# Pairing a minibinder with a strand of an abasic site processing protein

A lone aspartate stood out among the mostly hydrophobic and basic residues of this site on the target, an abasic site processing protein from Alphaproteobacteria. It lay on a strand, near a helical patch. All structures and outcomes described here were predicted by computation, and none was measured.

Target sequence: MCSRYTLSAPPDAVRAFFAYREQPNFPARYNIAPTQPVPVVIRGDDGSPQFVLMRWGFIPAYVKGDERPPVLINARSETVAEKPAFRAAFKRRRCLLPADGFYEWTGPKGAKRPFLLDRLDGGLFGFAGIWECWQDRKNGGEIDTVAILTCGANTVVGRLHDRMPVILQPEQFETWLGGEETDLGDASA

Starting binder sequence: MSFEFEEVHLAADEPYPPEVARLVAQGGSLAASELDENGNVVRIHIRVRNPETGKAYKVIIEQ

Predicted complex (target, then binder):
């Protein structure tokens, strides 16, 4: 399960890599955690990438506003198209989460050790994500919320954990954001 | 599921064996940095595979 990640590259480098026009300022972050606002890239109305902030912790649209909503930080790519909580977002509300590293804890129970996973070249990548606008009907507000897709760990990563985030490269961004059918099987290779 | 790997243990300044060096140079691989209680890197773990032969290496670099 991906529950912590980093985005430490300068804002202009992130902007260049994901090709959005907005010029947000944000500090380097070395411990991005669930429920925090996070950078997200969606397909804008004109078809180009758009930068937004969302809360990391997906809330299904059907959740009513006076209960403590679930915080769904990950969605399994193998079932995301079928699950009631995720299927509408998977069809129409895909996104990318900019990142340059993520943490995993692995090992025997009581002896788990932290590992930081990043690219050997230190470069950026994008997590595949889905998002939903949750309407707090009790208080009249809206919250955009996001979950990171996960997949089975590939042969390179599998020694650390049996799951990993779905990692996309720049040549995959447009197809993913467009909502077309996308094979996510080996996207993390 | 576990995969069979040739384990390669290196000191921080020790060069990669030749085939490992070639596979690392191809790029794109993830590295896993093992951290201590203070957040310092104590070991770096790299896994590389020759796509033509299927031979895999588990490289552990002490820091």
């Amino acid at each position: 399960m991906c529950s912590r990640y980093t985005l430490s590259a300068p804002p202009d480098a992130v902007r260049a890599f994901f090709a959005y026009r907005e010029q947000p300022n944000f500090p380097a972050r070395y411990n991005i955690a669930p429920t925090q606002p996070v950078p997200v890239v969606i397909r804008g109305d004109d078809g180009s990438p758009q930068f937004v902030l969302m809360r990391w912790g997906f809330i299904p649209a059907y959740v009513k506003g006076d209960e403590r909503p679930p915080v769904l930080i990950n969605a399994r790519s193998e079932t995301v198209a079928e699950k009631p909580a995720f299927r509408a977002a998977f069809k129409r509300r895909r996104c990318l989460l900019p990142a340059d590293g993520f943490y995993e804890w692995t090992g025997p129970k009581g002896a788990k050790r932290p590992f930081l996973l990043d690219r050997l070249d230190g470069g950026l990548f994008g997590f595949a994500g889905i998002w939903e606008c949750w309407q707090d009907r009790k208080n009249g507000g809206e919250i955009d919320t996001v979950a990171i897709l996960t997949c089975g760990a590939n042969t390179v990563v599998g020694r650390l954990h049996d799951r990993m985030p779905v990692i996309l490269q720049p040549e995959q961004f447009e197809t993913w954001l467009g909502g077309e059918e996308t094979d996510l099987g080996d996207a993390s290779a | 599921m576990s995969f069979e790997f040739e384990e390669v243990h290196l000191a921080a300044d020790e060069p990669y064996p030749p085939e490992v060096a070639r596979l690392v140079a191809q790029g794109g691989s993830l590295a896993a940095s093992e951290l201590d209680e203070n957040g310092n890197v104590v070991r770096i773990h790299i896994r590389v595979r020759n796509p033509e032969t299927g031979k895999a290496y588990k490289v552990i670099i002490e820091q």

The binder had 63 residues, so every residue numbered above 100 belongs to the target. In the starting model, the binder's second strand and the loop before it ran alongside the target, with backbone hydrogen bonds joining S29 to L120, A31 to the aspartate D118, S33 to L116, and L35 to P114. Each step mutated the parent, meaning the best design so far, and was judged against it.

## The paired strand and its neighbours

Step 1 combined S33->W and E34->D, and the variant came out far behind in the prediction. In the parent's second strand, S33 bonded to the target's backbone, while E34 lay against R113 and F115 and formed a salt bridge with R113. The variant could not be placed reliably. A bulky indole or a shortened acid might each have disturbed the pairing.

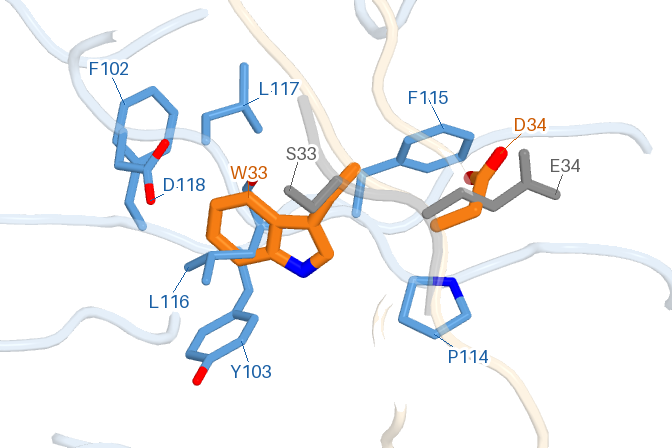
S33->W and E34->D are laid onto the parent's pose near F115, L116 and D118, with old side chains gray, new ones orange and target residues blue. The close-ups each come from a single predicted structure, whose polar contacts are dashed; the discussion ignores those that don't recur across predictions.

With E34->K and I46->Q in step 2, the modelled interface deteriorated sharply. Lysine put a positive charge where E34 had paired with R113, and glutamine made polar a third-strand position that had touched L120. No dependable pose emerged, and either mutation could have been responsible.

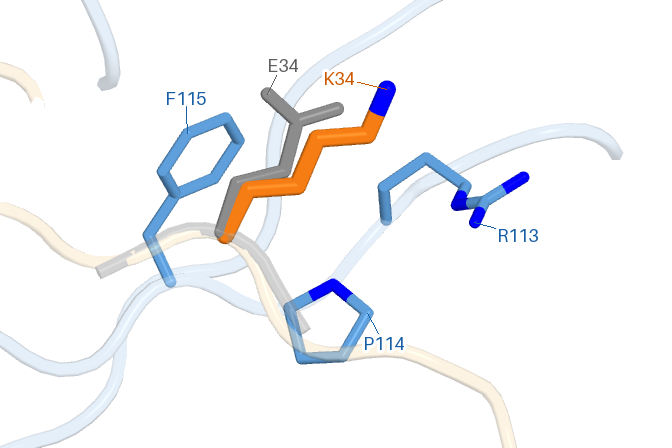
E34->K is shown with target residues R113, P114 and F115.

Step 3, L30->D with I46->E, underperformed badly in silico. L30, on the second strand, had rested against D118 and R119, and I46 against L120. The variant's placement was uncertain, but both mutations swapped a hydrocarbon for a carboxylate, which is costly to bury and might have been repelled by D118.

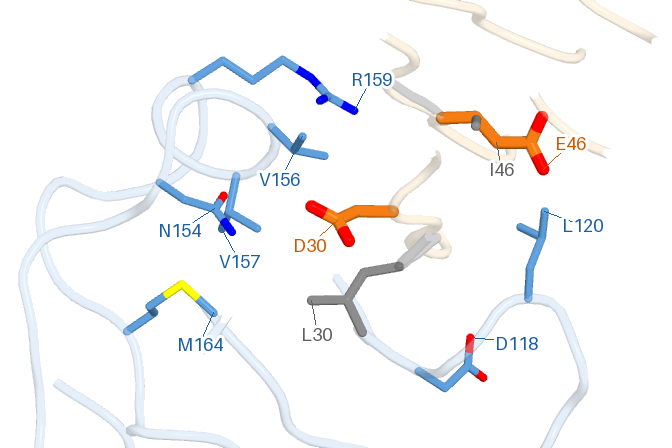
L30->D and I46->E are overlaid on the parent's pose near target residues D118, L120 and V156.

Predicted affinity fell steeply in step 4, which made F3->L and E34->I. The loop residue F3 had leaned on T155, and isoleucine could not reproduce the salt bridge from E34 to R113. With no trustworthy pose and two mutations at once, the cause stayed open.

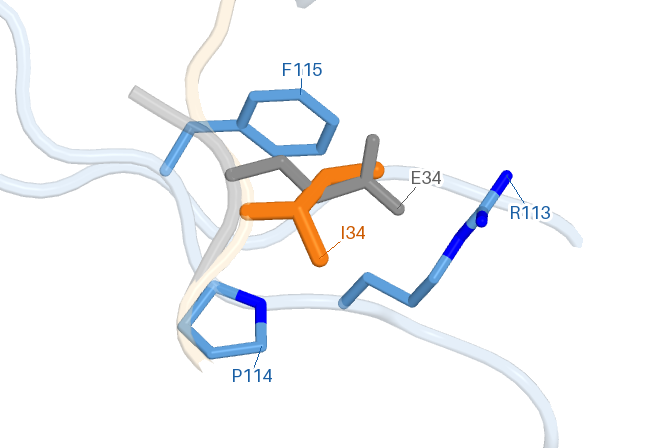
E34->I is superimposed on the parent's pose beside target residues R113, P114 and F115.

Step 5 paired S33->Y with R49->V and came out behind in the prediction. S33 had offered only its backbone bond to L116, and R49, on the third strand, had no lasting contact with the target. The variant had no well-defined position, so its contacts could not explain the loss.

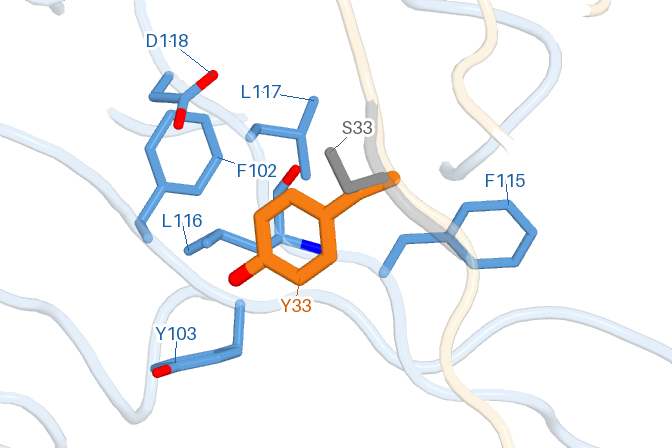
S33->Y is laid onto the parent's pose among target residues Y103, L116 and D118.

In step 6, E34->Y alone made the modelled interface deteriorate severely. The glutamate's fit against R113 and F115 gave way to a complex with no reliable arrangement. This isolated position 34 and suggested a need for both negative charge and reach, consistent with the earlier aspartate, lysine and isoleucine variants.

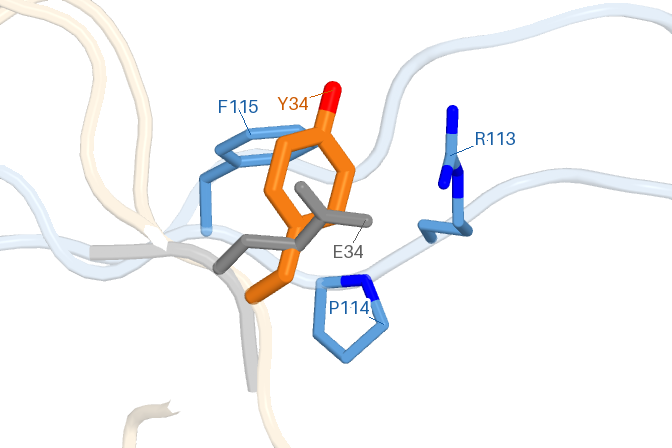
E34->Y is overlaid on the parent's pose next to target residues R113, P114 and F115.

## The middle of the paired strand

Step 7 made S33->R, and predicted affinity rose greatly. Arginine kept serine's backbone bond to L116, added packing against L116 and D118, and formed a salt bridge with D118. Its long aliphatic stem and charged tip probably suited a leucine and an aspartate lying side by side on one face of a strand. This variant became the parent.

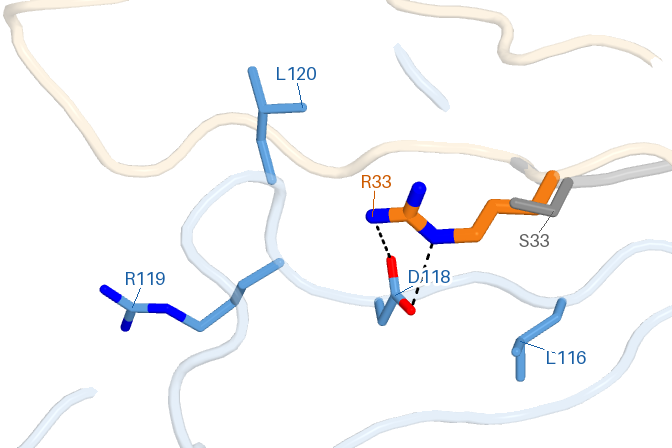
S33->R is shown with target residues L116, D118, R119 and L120.

R33->G, in step 8, came out far behind the new parent in the prediction. The binder adopted a different pose, in which G33 made backbone bonds to L116 and D118, but arginine's packing and salt bridge were gone. Backbone pairing apparently could not replace them, and glycine's flexibility may also have loosened the strand.

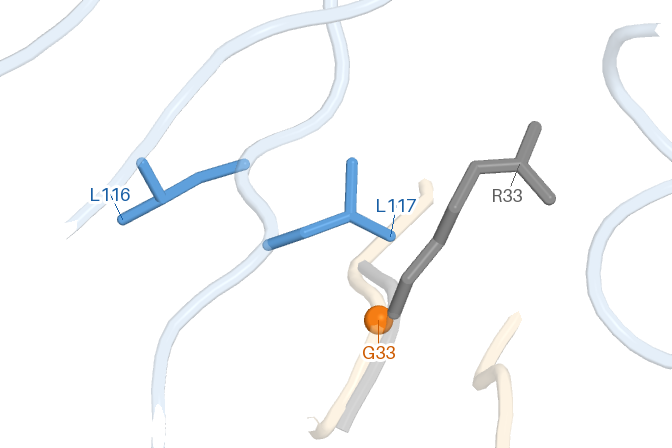
R33->G is shown near target residues L116 and L117, with the parent laid onto the new pose.

Step 9 tried R33->L, which underperformed heavily in silico. The pose changed here too: L33 touched F102, L117 and D118, and its backbone bonded to D118 and L120 instead of L116. The shift suggested that arginine's charge pairing had helped hold the strands in register, which a purely hydrophobic side chain did not do.

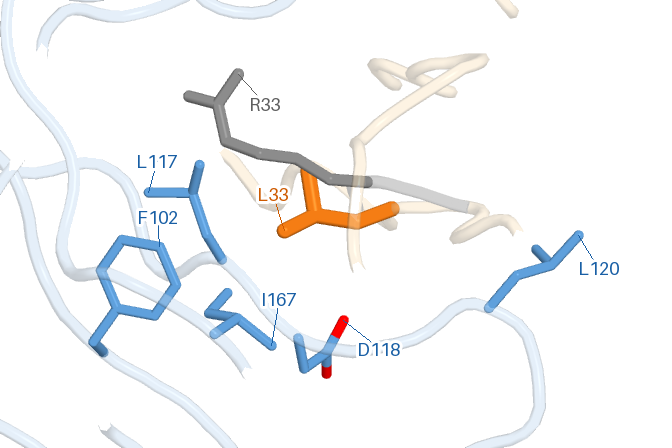
R33->L is shown near target residues F102, L117, D118 and L120, with the parent laid onto the new pose.

## Around the target's L120

The modelled interface improved in step 10, with F5->E and S29->V. Position 5, on the first strand, had no steady contact before or after. V29 kept the backbone bond and packing that S29 had with L120 in the parent, while the binder's R47 lost its contact with R159. Valine may have suited the leucine better, but the contacts did not settle which mutation helped. Both were carried forward.

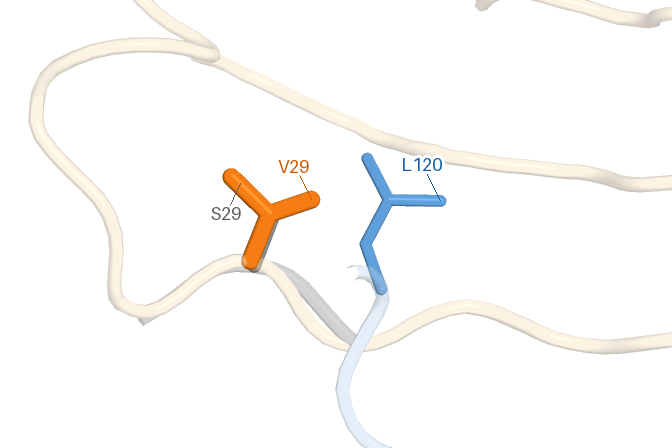
S29->V is shown beside target residue L120.

Step 11 introduced R43->H and I46->Q, and predicted affinity fell a long way. On the third strand, histidine removed a positive charge close to R113 and made no stable contact of its own. Q46 still touched L120, as isoleucine had. Since easing repulsion would be expected to help, a polar amide against leucine seemed the likelier culprit, though it was not tested alone.

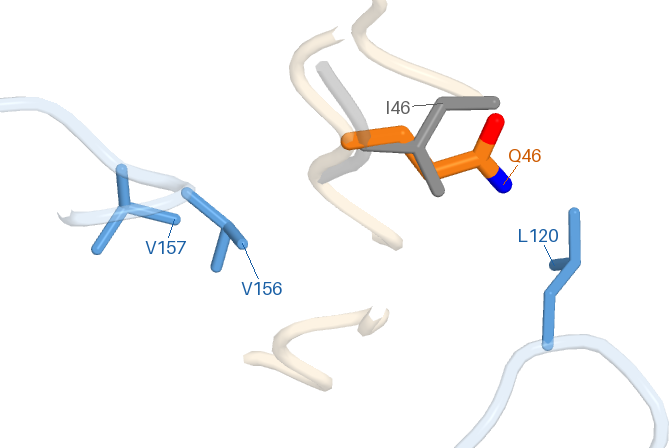
I46->Q is shown with target residues L120, V156 and V157.

V24->R and I46->L left step 12 far behind in the prediction. V24, on the binder's helix, had nestled against L120, whereas arginine only grazed it. L46 still met L120, and new contacts from L30 to F102 and H45 to F115 did not compensate. L120 may have needed closely fitting hydrophobic partners, so that even leucine for isoleucine could not be assumed harmless.

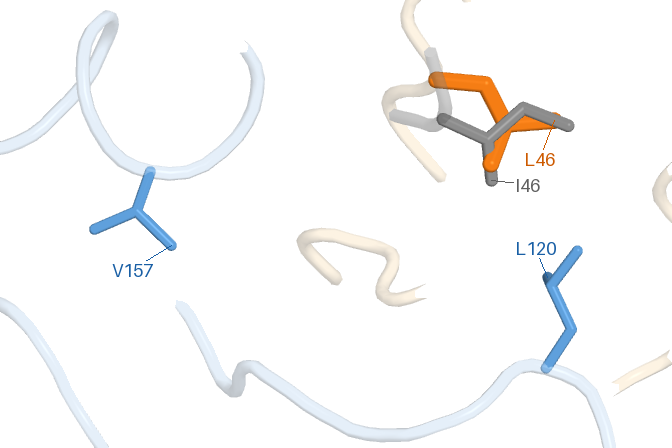
I46->L is shown with target residues L120 and V157.

## The helical patch and its edges

In step 13, A32->T underperformed in silico. Alanine, on the second strand, had sat against L117. Threonine met F115 and L160 instead, and the binder's V24 lost touch with L120. The larger, branched side chain may have nudged the binder out of its close fit.

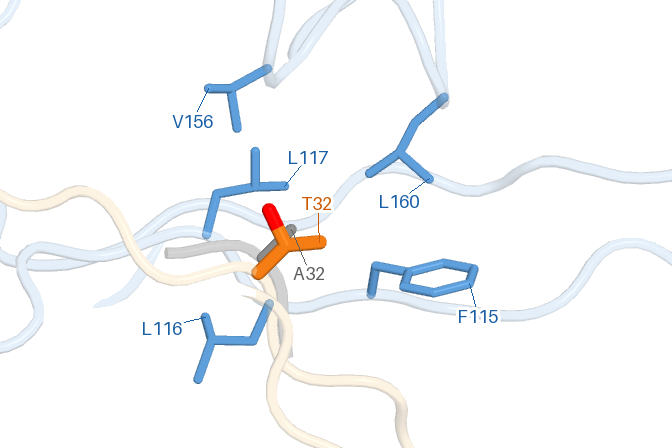
A32->T is shown among target residues F115, L117, V156 and L160.

Step 14 brought R47->L and K58->Y, and the pair came out ahead in the prediction. R47 had only brushed T155 and V156, but leucine settled against both. On the fourth strand, K58 had made no steady contact, whereas tyrosine reached V156 and R159. A32 also gained contact with V156, and H45 with F115. Covering the patch and removing positive charge near R159 were both plausible benefits, although neither mutation could be credited separately. Both passed into the parent.

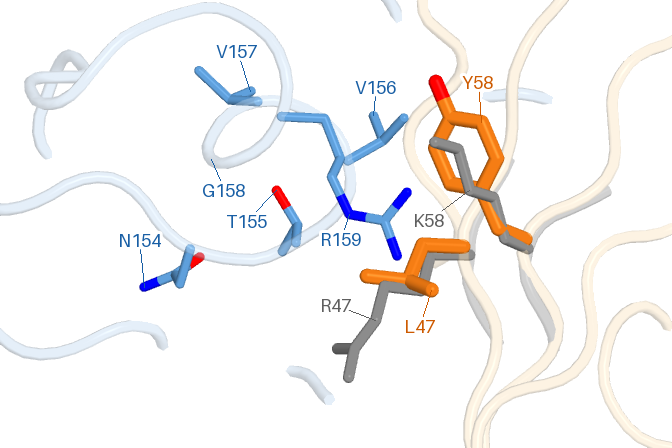
R47->L and K58->Y are shown with target residues T155, V156 and R159.

With L30->E and L35->Y in step 15, the modelled interface deteriorated greatly. At one end of the second strand, position 30 left D118 to touch and hydrogen-bond with T155. At the other, Y35 kept the backbone bond to P114 but traded leucine's packing against Y103 and P114 for L116. I46 also lost L120. Repulsion from D118 would fit both acids tried at position 30, but each came with another mutation.

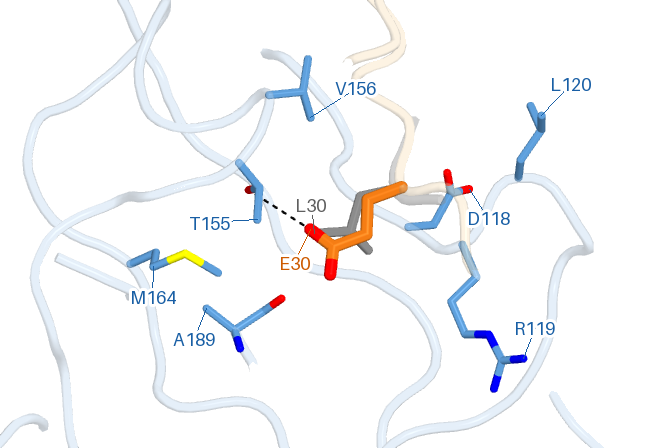
L30->E is shown with target residues D118, L120 and T155.

Step 16 made E5->D, and predicted affinity stayed about level. In the current parent, E5 formed a salt bridge with R159. The shorter aspartate lost it, while L30 gained contact with V156. The bridge may have been worth little, or the new contact may have offset its loss. The parent was retained.

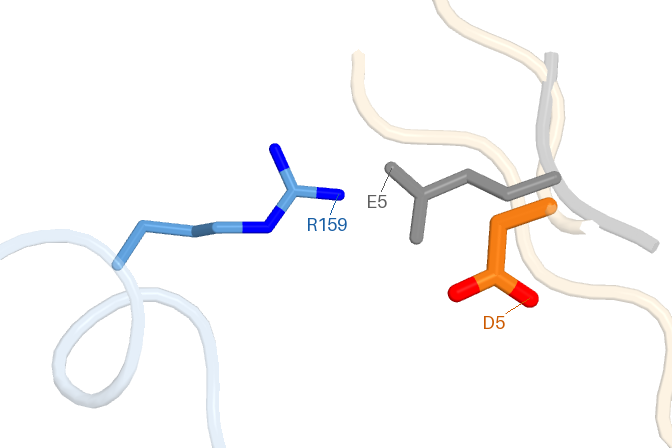
E5->D is shown with target residue R159.

## The whole interface

The best design came from step 14 and carried F5->E, S29->V, S33->R, R47->L and K58->Y. It far outperformed the start in silico, and its interface was predicted with confidence.

Final binder sequence: MSFEEEEVHLAADEPYPPEVARLVAQGGVLAARELDENGNVVRIHILVRNPETGKAYYVIIEQ

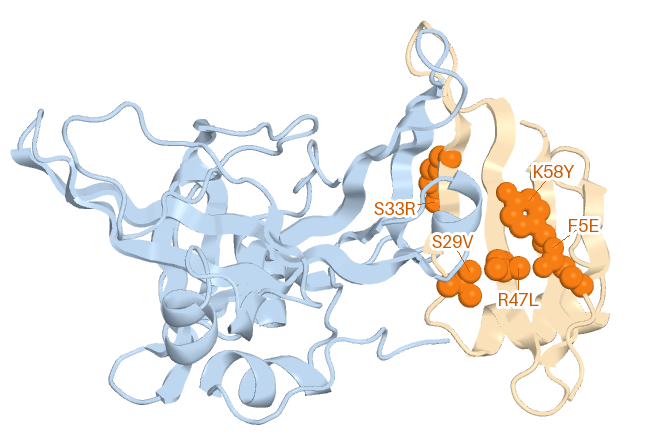
The final complex is shown with the target pale blue, the binder pale orange and the side chains that differ from the start as orange spheres.

The predictions favored a binder whose backbone paired with the target from P114 to L120, with charges matched along the way: arginine at position 33 for D118, and glutamate at 34 for R113. Single mutations supported both choices, as well as a small alanine at 32. Paired mutations, which were weaker evidence, favored hydrophobic V24, V29 and I46 around L120, leucines at 30 and 35, and L47 with Y58 over V156. Position 5 accepted either acid.

The predictions argued against replacing R33 or E34, or enlarging A32 to threonine. More tentatively, they disfavored aromatic rings at 33, acids at 30, and polar or reshaped side chains at 46.